# Reading a nanobody interface, substitution by substitution

The target, a polymerase beta nucleotidyltransferase domain-containing protein from the Microgenomates group: MSKYEKRLKQLVEILSEFKPEKIYTYGSWTKGSAKKDSDIDLALVVKTNSDTLELKREIAVKLFDEKYPYDLEPDIRVITKDVFNYRLSKGDPFVSNVAAGRLIYES

The starting nanobody: EVQLVESGGGVVQPGGSLRLSCVASRIIVGLYNMAWYRQTPGNQRDWLATILIEDLTIYADSVKGRFTVSRDNAKNTVYLQMNSLRPEDTALYYCRDLQDGYWGQGTLVTVSS

Modelled complex:
């Protein structure tokens, strides 16, 4: 199991404890263009009315408490379902890239 | 149309083991992320595990270390090996195709003495 696979597994298992609606992975690792130290790109789609800034803070605390090693930097985006769906309907390039990625968790 | 058929459920004592199977038709399980869930009466389905197309496996904390997901592409089948079973593992177990969202019918697991 590669370092990327080990870290992706760790991140997703931790993130699933927050019971998001979906977790996507995307970016260079899913496109085969990643370098050895490329970030791991993850997006959490969470229920409408979630406080996404507070949730990002809680995730950072959880990663610290779980001793995530940060040898591959996680880039974790948190988006509410309504904002995600709206931006996708408008052809937003970022959300479109996320949706074209890999869905690895759905509640 | 796609069909997912779970089997292997039954009655087992605490500490016991079962292996569940999910046989797919009209999709190739090796090309999709596949997941296992369980459901108790009156509750939403709970995600348990995902197996990615590269065979990376990801688990819910409640089953980590006790359950193992795997697949056999020649048989178009995904497995859930359940060890060290507990009464709280009693549930209807489902497999799911995460690409298109298809569900199986479920297979019942009962853990009781």
């Amino acid at each position: 199991m590669s370092k990327y696979e080990k870290r992706l597994k760790q991140l997703v298992e931790i993130l699933s404890e927050f019971k998001p609606e979906k977790i996507y992975t995307y970016g260079s690792w899913t496109k085969g263009s990643a370098k050895k130290d490329s970030d791991i790109d993850l997006a959490l789609v969470v229920k409408t009315n979630s406080d996404t800034l507070e949730l990002k803070r809680e995730i950072a605390v959880k990663l610290f408490d779980e001793k995530y090693p940060y040898d591959l930097e996680p880039d974790i985006r948190v988006i509410t379902k309504d904002v995600f769906n709206y931006r996708l309907s408008k052809g937003d390039p970022f959300v479109s890239n996320v949706a074209a990625g890999r869905l690895i968790y759905e509640s | 149309e796609v069909q997912l058929v779970e089997s292997g459920g039954g009655v087992v004592q605490p500490g016991g083991s079962l292996r569940l199977s999910c046989v797919a038709s009209r999709i190739i399980v090796g090309l999709y992320n596949m997941a296992w869930y369980r459901q108790t009466p009156g509750n939403q389905r709970d995600w348990l595990a995902t197996i990615l197309i590269e065979d990376l496996t990801i688990y819910a904390d409640s089953v980590k270390g006790r359950f193992t997901v795997s697949r056999d592409n020649a048989k178009n089948t995904v497995y859930l090996q359940m060890n060290s079973l507990r009464p709280e593992d009693t549930a209807l177990y489902y497999c799911r195709d995460l690409q298109d969202g298809y569900w199986g019918q479920g297979t019942l697991v009962t853990v009781s003495s």

The site spans the target's N-terminal helix, from E5 to E17, and the neighbouring strand, from R102 to E106. The binder's CDR2 reaches across both, helped by CDR1, CDR3 and the framework. Residues are numbered sequentially along each chain, without an antibody numbering scheme.

All structures and outcomes here are model predictions, unverified by measurement. Each design is made from, and compared with, the best so far, called the parent sequence.

## 1. L56D

Is L56D predicted to favour or disfavour binding? It strongly disfavours it. The binder's L56, in CDR2, rests against the target's M1, E5, L8 and K9. With aspartate, the model cannot place the binder reliably, perhaps because a short, charged side chain cannot cover this partly hydrophobic patch.

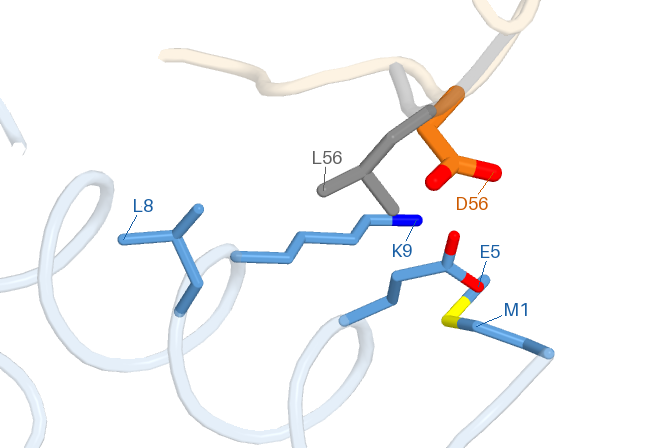
L56D beside target M1, E5, L8 and K9, with the old side chain gray, the new one orange and target residues blue. These views use one predicted model apiece and draw its polar contacts as dashes; only those that persist from model to model count as bonds in the text.

## 2. N33L

Where does N33L land relative to the parent sequence? Far below it, in the prediction. The binder's N33, in CDR1, hydrogen-bonds to the backbone of target L103. Leucine gives no dependable complex, and may be too bulky or too nonpolar for this spot beside the strand.

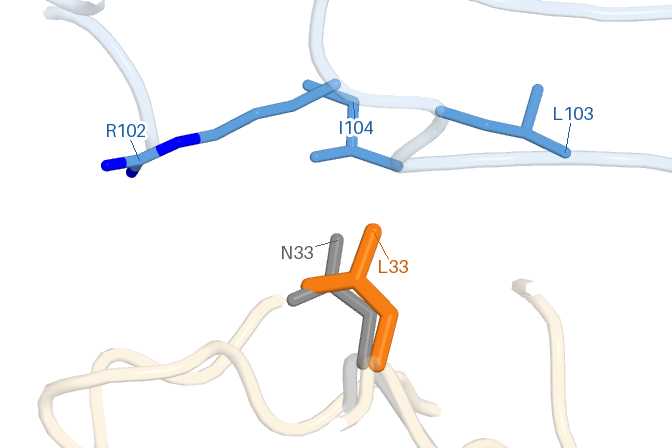
N33L laid onto the parent's pose, near target R102, L103 and I104.

## 3. L56A

Does L56A leave the predicted affinity intact? No, it drops sharply, and the binding position becomes uncertain. Alanine adds no charge but has little reach toward target M1, E5, L8 and K9, which suggests that leucine's hydrophobic bulk matters in itself.

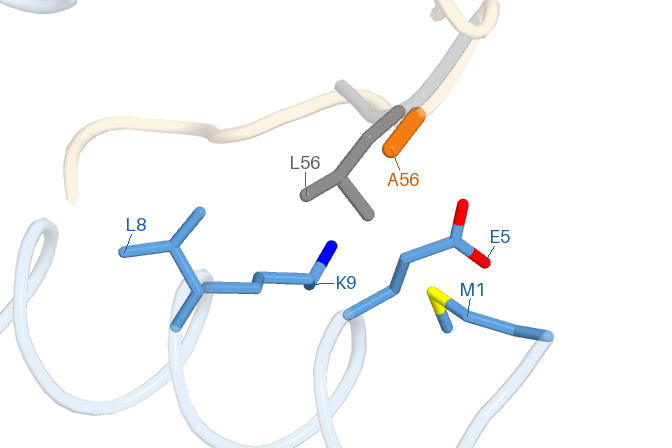
L56A beside target M1, E5, L8 and K9.

## 4. I53V

Is I53V an upgrade? Yes, a predicted upgrade, and it joins the parent sequence. Neither residue makes lasting contact with the target from this CDR2 position. The only new feature, binder E54 approaching the similarly charged target E5, does not explain the gain.

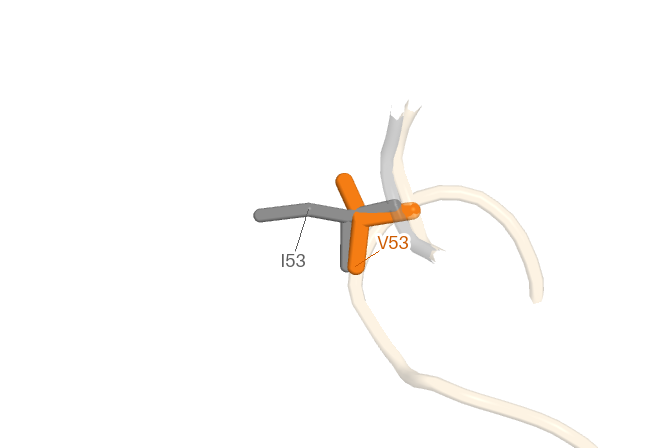
I53V, with no target residue close enough to draw.

## 5. I28F

Does the model expect I28F to help or hinder binding? Neither, so the parent sequence keeps I28. This CDR1 position has no consistent target contact with either side chain, so the ring probably has nothing to grip.

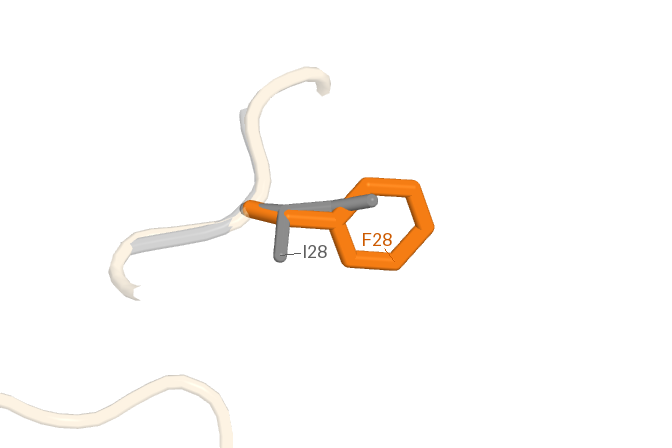
I28F, with no target residue close enough to draw.

## 6. N33E and E54S

How does the design with N33E and E54S compare with its parent? It is predicted to fall far below, with no clear binding position. In the parent, binder N33 bonds to the target's L103 backbone, while E54 forms a salt bridge with target R102 and lies near E5. Either substitution, or both, could be responsible.

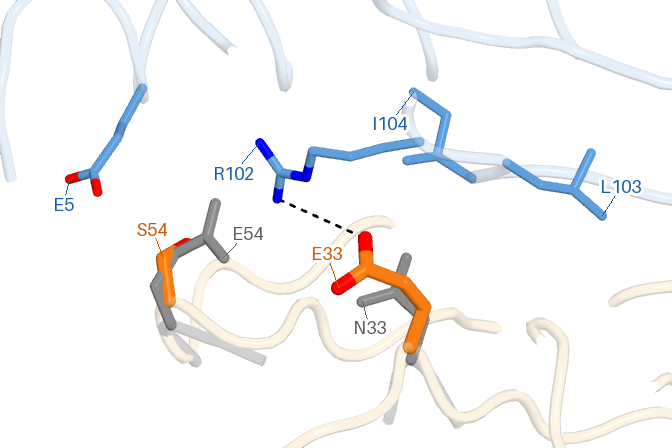
N33E and E54S among target E5, R102, L103 and I104.

## 7. L56E

Is the modelled affinity preserved with L56E? No, it falls steeply, and the model finds no convincing complex. Glutamate is longer than aspartate but brings charge to where leucine meets target M1, E5, L8 and K9. Together, the substitutions here suggest a need for both size and hydrophobicity.

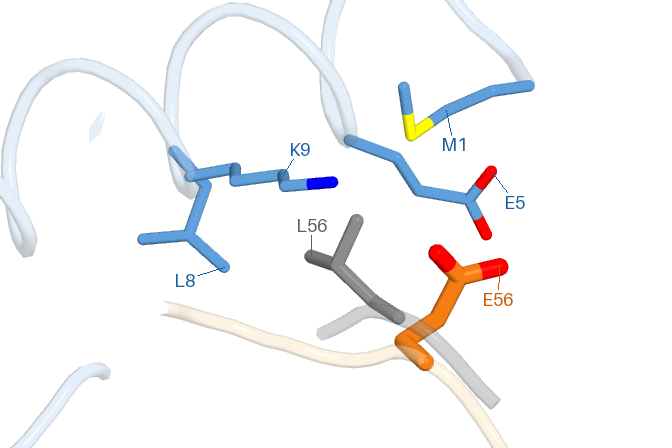
L56E beside target M1, E5, L8 and K9.

## 8. T50G and Y59R

Do T50G and Y59R make an upgrade? No, a large predicted downgrade, with the binder's placement in doubt. In the parent's CDR2, T50 hydrogen-bonds to the backbone of target I104, and Y59 uses its own backbone to bond to target E13. Glycine removes a hydroxyl and arginine replaces a ring, but their effects cannot be separated.

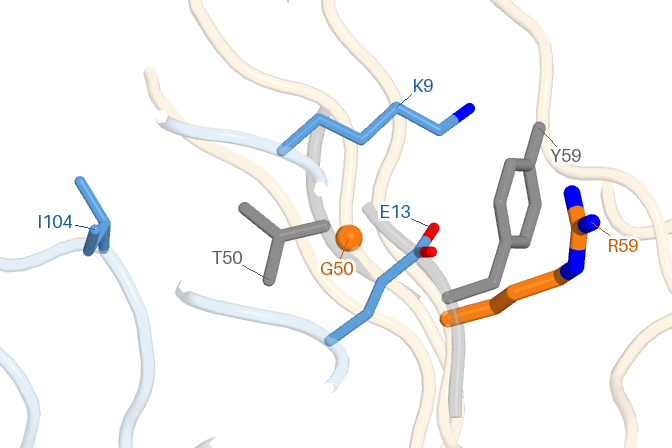
T50G and Y59R near target K9, E13 and I104.

## 9. L52Y

Should L52Y favour binding, according to the model? It strongly disfavours it, leaving no trustworthy arrangement of the chains. The binder's L52, in CDR2, sits against target I104, a natural hydrophobic pairing. Tyrosine's rigid ring and hydroxyl may not fit the same space.

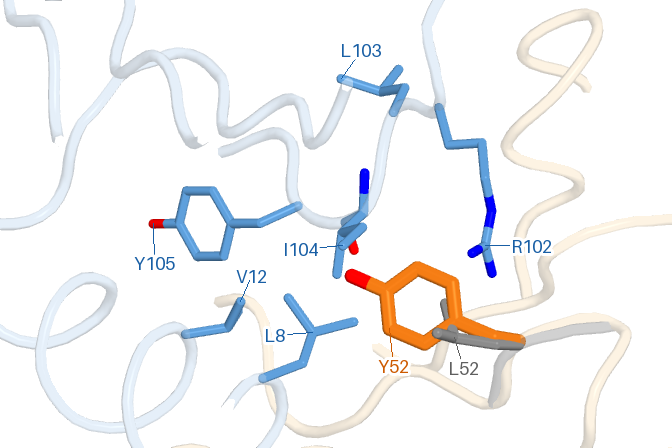
L52Y laid onto the parent's pose, near target L8, V12 and R102 to Y105.

## 10. L98H

Where does the prediction put L98H against the parent sequence? Far below it. The binder's L98, in CDR3, only grazes target L103, I104 and E106, yet histidine leaves the complex ill-defined. A polar ring may suit this spot poorly, though such light contacts hardly explain so large a loss.

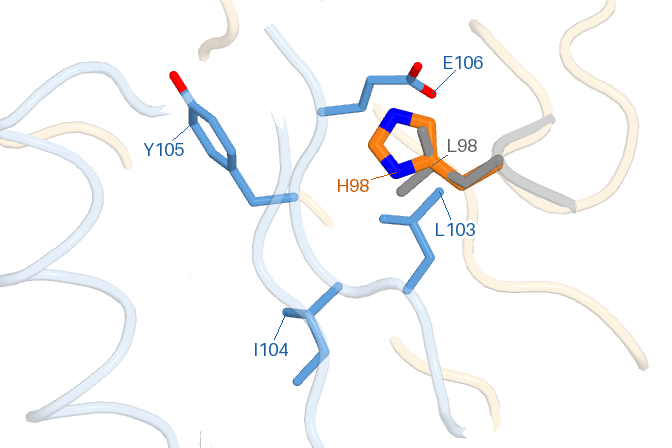
L98H laid onto the parent's pose, near target L103 to E106.

## 11. L52F and L98A

Does predicted affinity survive L52F with L98A? No, it drops heavily, and no reliable complex emerges. One substitution puts a ring where binder L52 meets target I104, and the other shortens L98 beside the same strand. The result echoes L52Y and L98H, but neither substitution can be singled out.

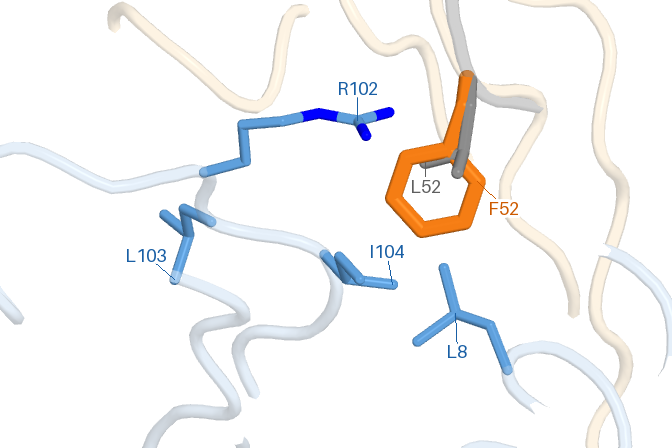
L52F laid onto the parent's pose, near target L8, R102, L103 and I104.

## 12. T50V

Is T50V a step up? No, it is a large step down in the prediction. Valine has nearly threonine's shape, with a methyl replacing the hydroxyl. The hydrogen bond to target I104's backbone gives way to a faint touch, which points to the hydroxyl as the important group.

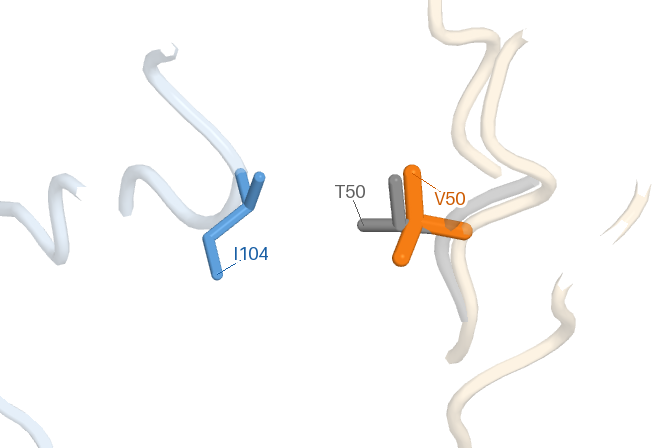
T50V beside target I104.

## 13. I58F

Is I58F expected to favour or disfavour binding? It strongly favours it, and this design becomes the parent sequence. The binder's I58, in CDR2, lies against target V12 and E13, whereas phenylalanine reaches L8, K9, V12 and I104. The ring probably fills a hydrophobic groove between helix and strand.

Binder T50 also gains packing against target I104, and E54 no longer sits close to target E5. In exchange, binder L56 loses its packing with target K9, and D61 loses a backbone hydrogen bond to target E17.

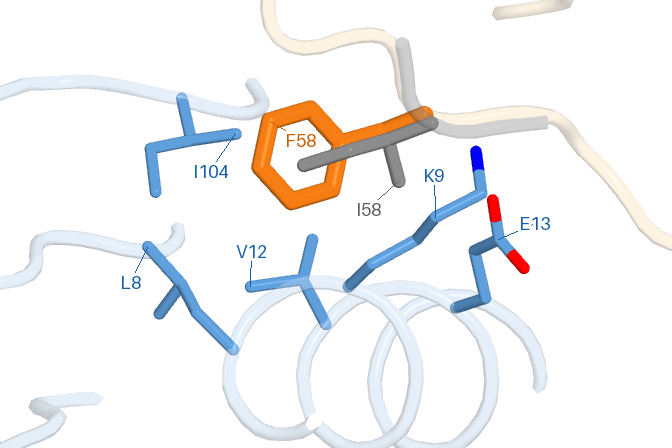
I58F among target L8, K9, V12, E13 and I104.

## 14. T50F

Does T50F land above or below the parent sequence? Far below, by prediction, with no settled binding position. Binder T50 now both bonds to and nestles against target I104. Like valine and glycine, phenylalanine lacks the hydroxyl, and its bulk may also crowd the strand.

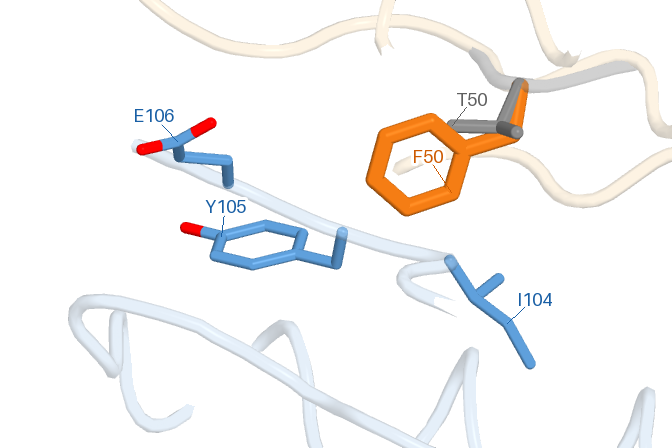
T50F laid onto the parent's pose, near target I104, Y105 and E106.

## 15. N33G and F58S

Do N33G and F58S leave the computed affinity intact? No, it plunges, and the model cannot dock the binder with confidence. Glycine removes the side chain that bonds to target L103, and serine removes the ring lying against L8, K9, V12 and I104. Emptying the groove is a plausible cause, but this pair does not isolate it.

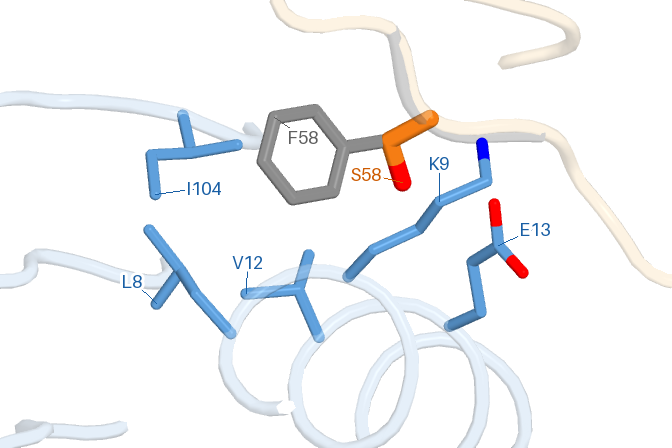
F58S laid onto the parent's pose, near target L8, K9, V12, E13 and I104.

## 16. Y32K and E54P

Are Y32K and E54P an upgrade together? Yes, a predicted one, and both are carried forward. Binder position 32, in CDR1, makes no lasting target contact before or after. Proline at 54 makes none either, giving up the salt bridge with target R102, and binder N33 loses its bond to target L103.

Meanwhile, binder L52 gains packing against target R102, and the backbone of V53 hydrogen-bonds to it. Proline might hold CDR2 in a suitable shape, but the credit could belong to either substitution.

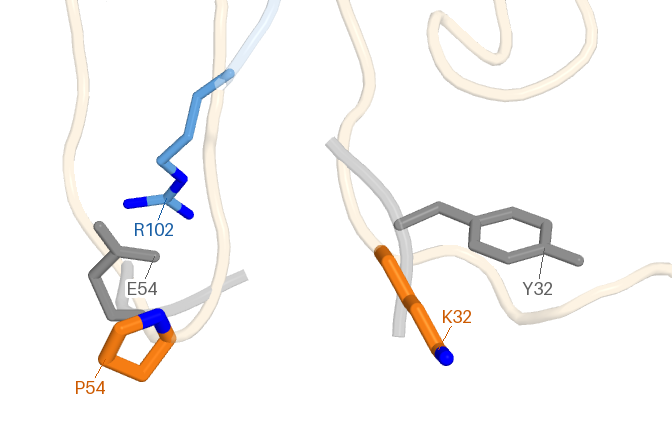
Y32K and E54P, with target R102.

## 17. N33T

Does N33T favour binding in the model? It does, and it is kept. In this parent, binder N33 only brushes target R102, and threonine similarly brushes L103. The gains lie elsewhere: binder L98 packs against target L103 and I104, and L56 against M1, although R96 loses packing with target E106. A compact polar residue may let its neighbours settle closer than leucine would.

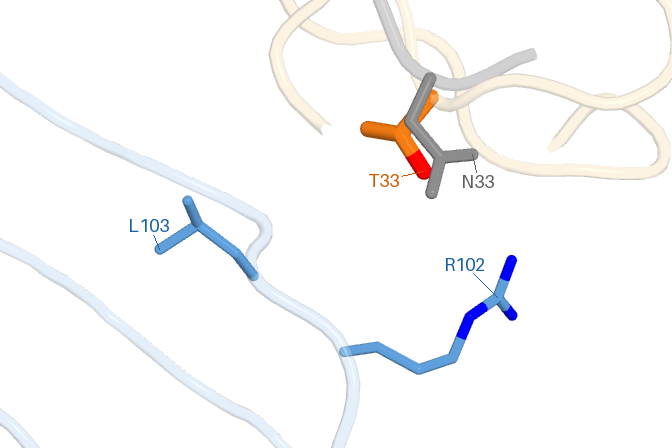
N33T near target R102 and L103.

## What this target wants

The best design carries Y32K, N33T, I53V, E54P and I58F. It is predicted to bind far better than the starting nanobody, with a confidently modelled interface.

Its sequence: EVQLVESGGGVVQPGGSLRLSCVASRIIVGLKTMAWYRQTPGNQRDWLATILVPDLTFYADSVKGRFTVSRDNAKNTVYLQMNSLRPEDTALYYCRDLQDGYWGQGTLVTVSS

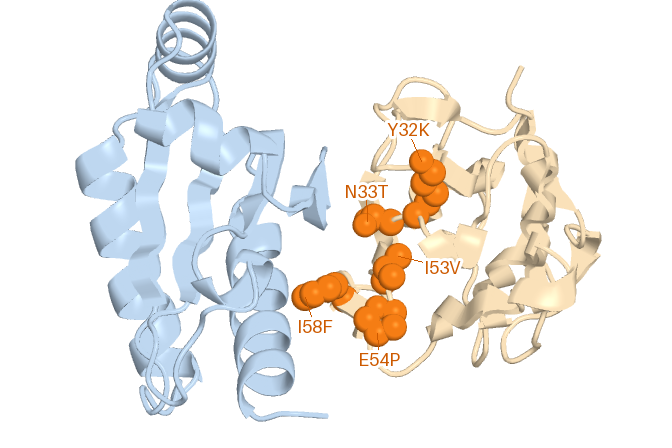
The whole final complex, with the target pale blue, the binder pale orange and side chains that differ from the start as orange spheres.

The predictions favour a hydrophobic centre: an aromatic ring at binder position 58 between the target's helix and strand, leucine at 56 against the start of the helix, and leucines at 52 and 98 along the strand. They also favour threonine at 50, whose hydroxyl can bond to target I104's backbone, and a small polar residue at 33. Valine at 53 and the K32–P54 pair help for less clear reasons, and the salt bridge to target R102 appears dispensable in that setting.

Around this centre, binder Y37 and R96 hold target E106, W47 rests on S16 and Y105, and K64 pairs with E13. The backbones of binder T57, Y59 and D61 bond to target K9, E13 and E17. None of these binder positions is tested alone.

The predictions argue against acidic or very small side chains at binder position 56, rings at 52, histidine at 98, leucine at 33, and losing the hydroxyl at 50.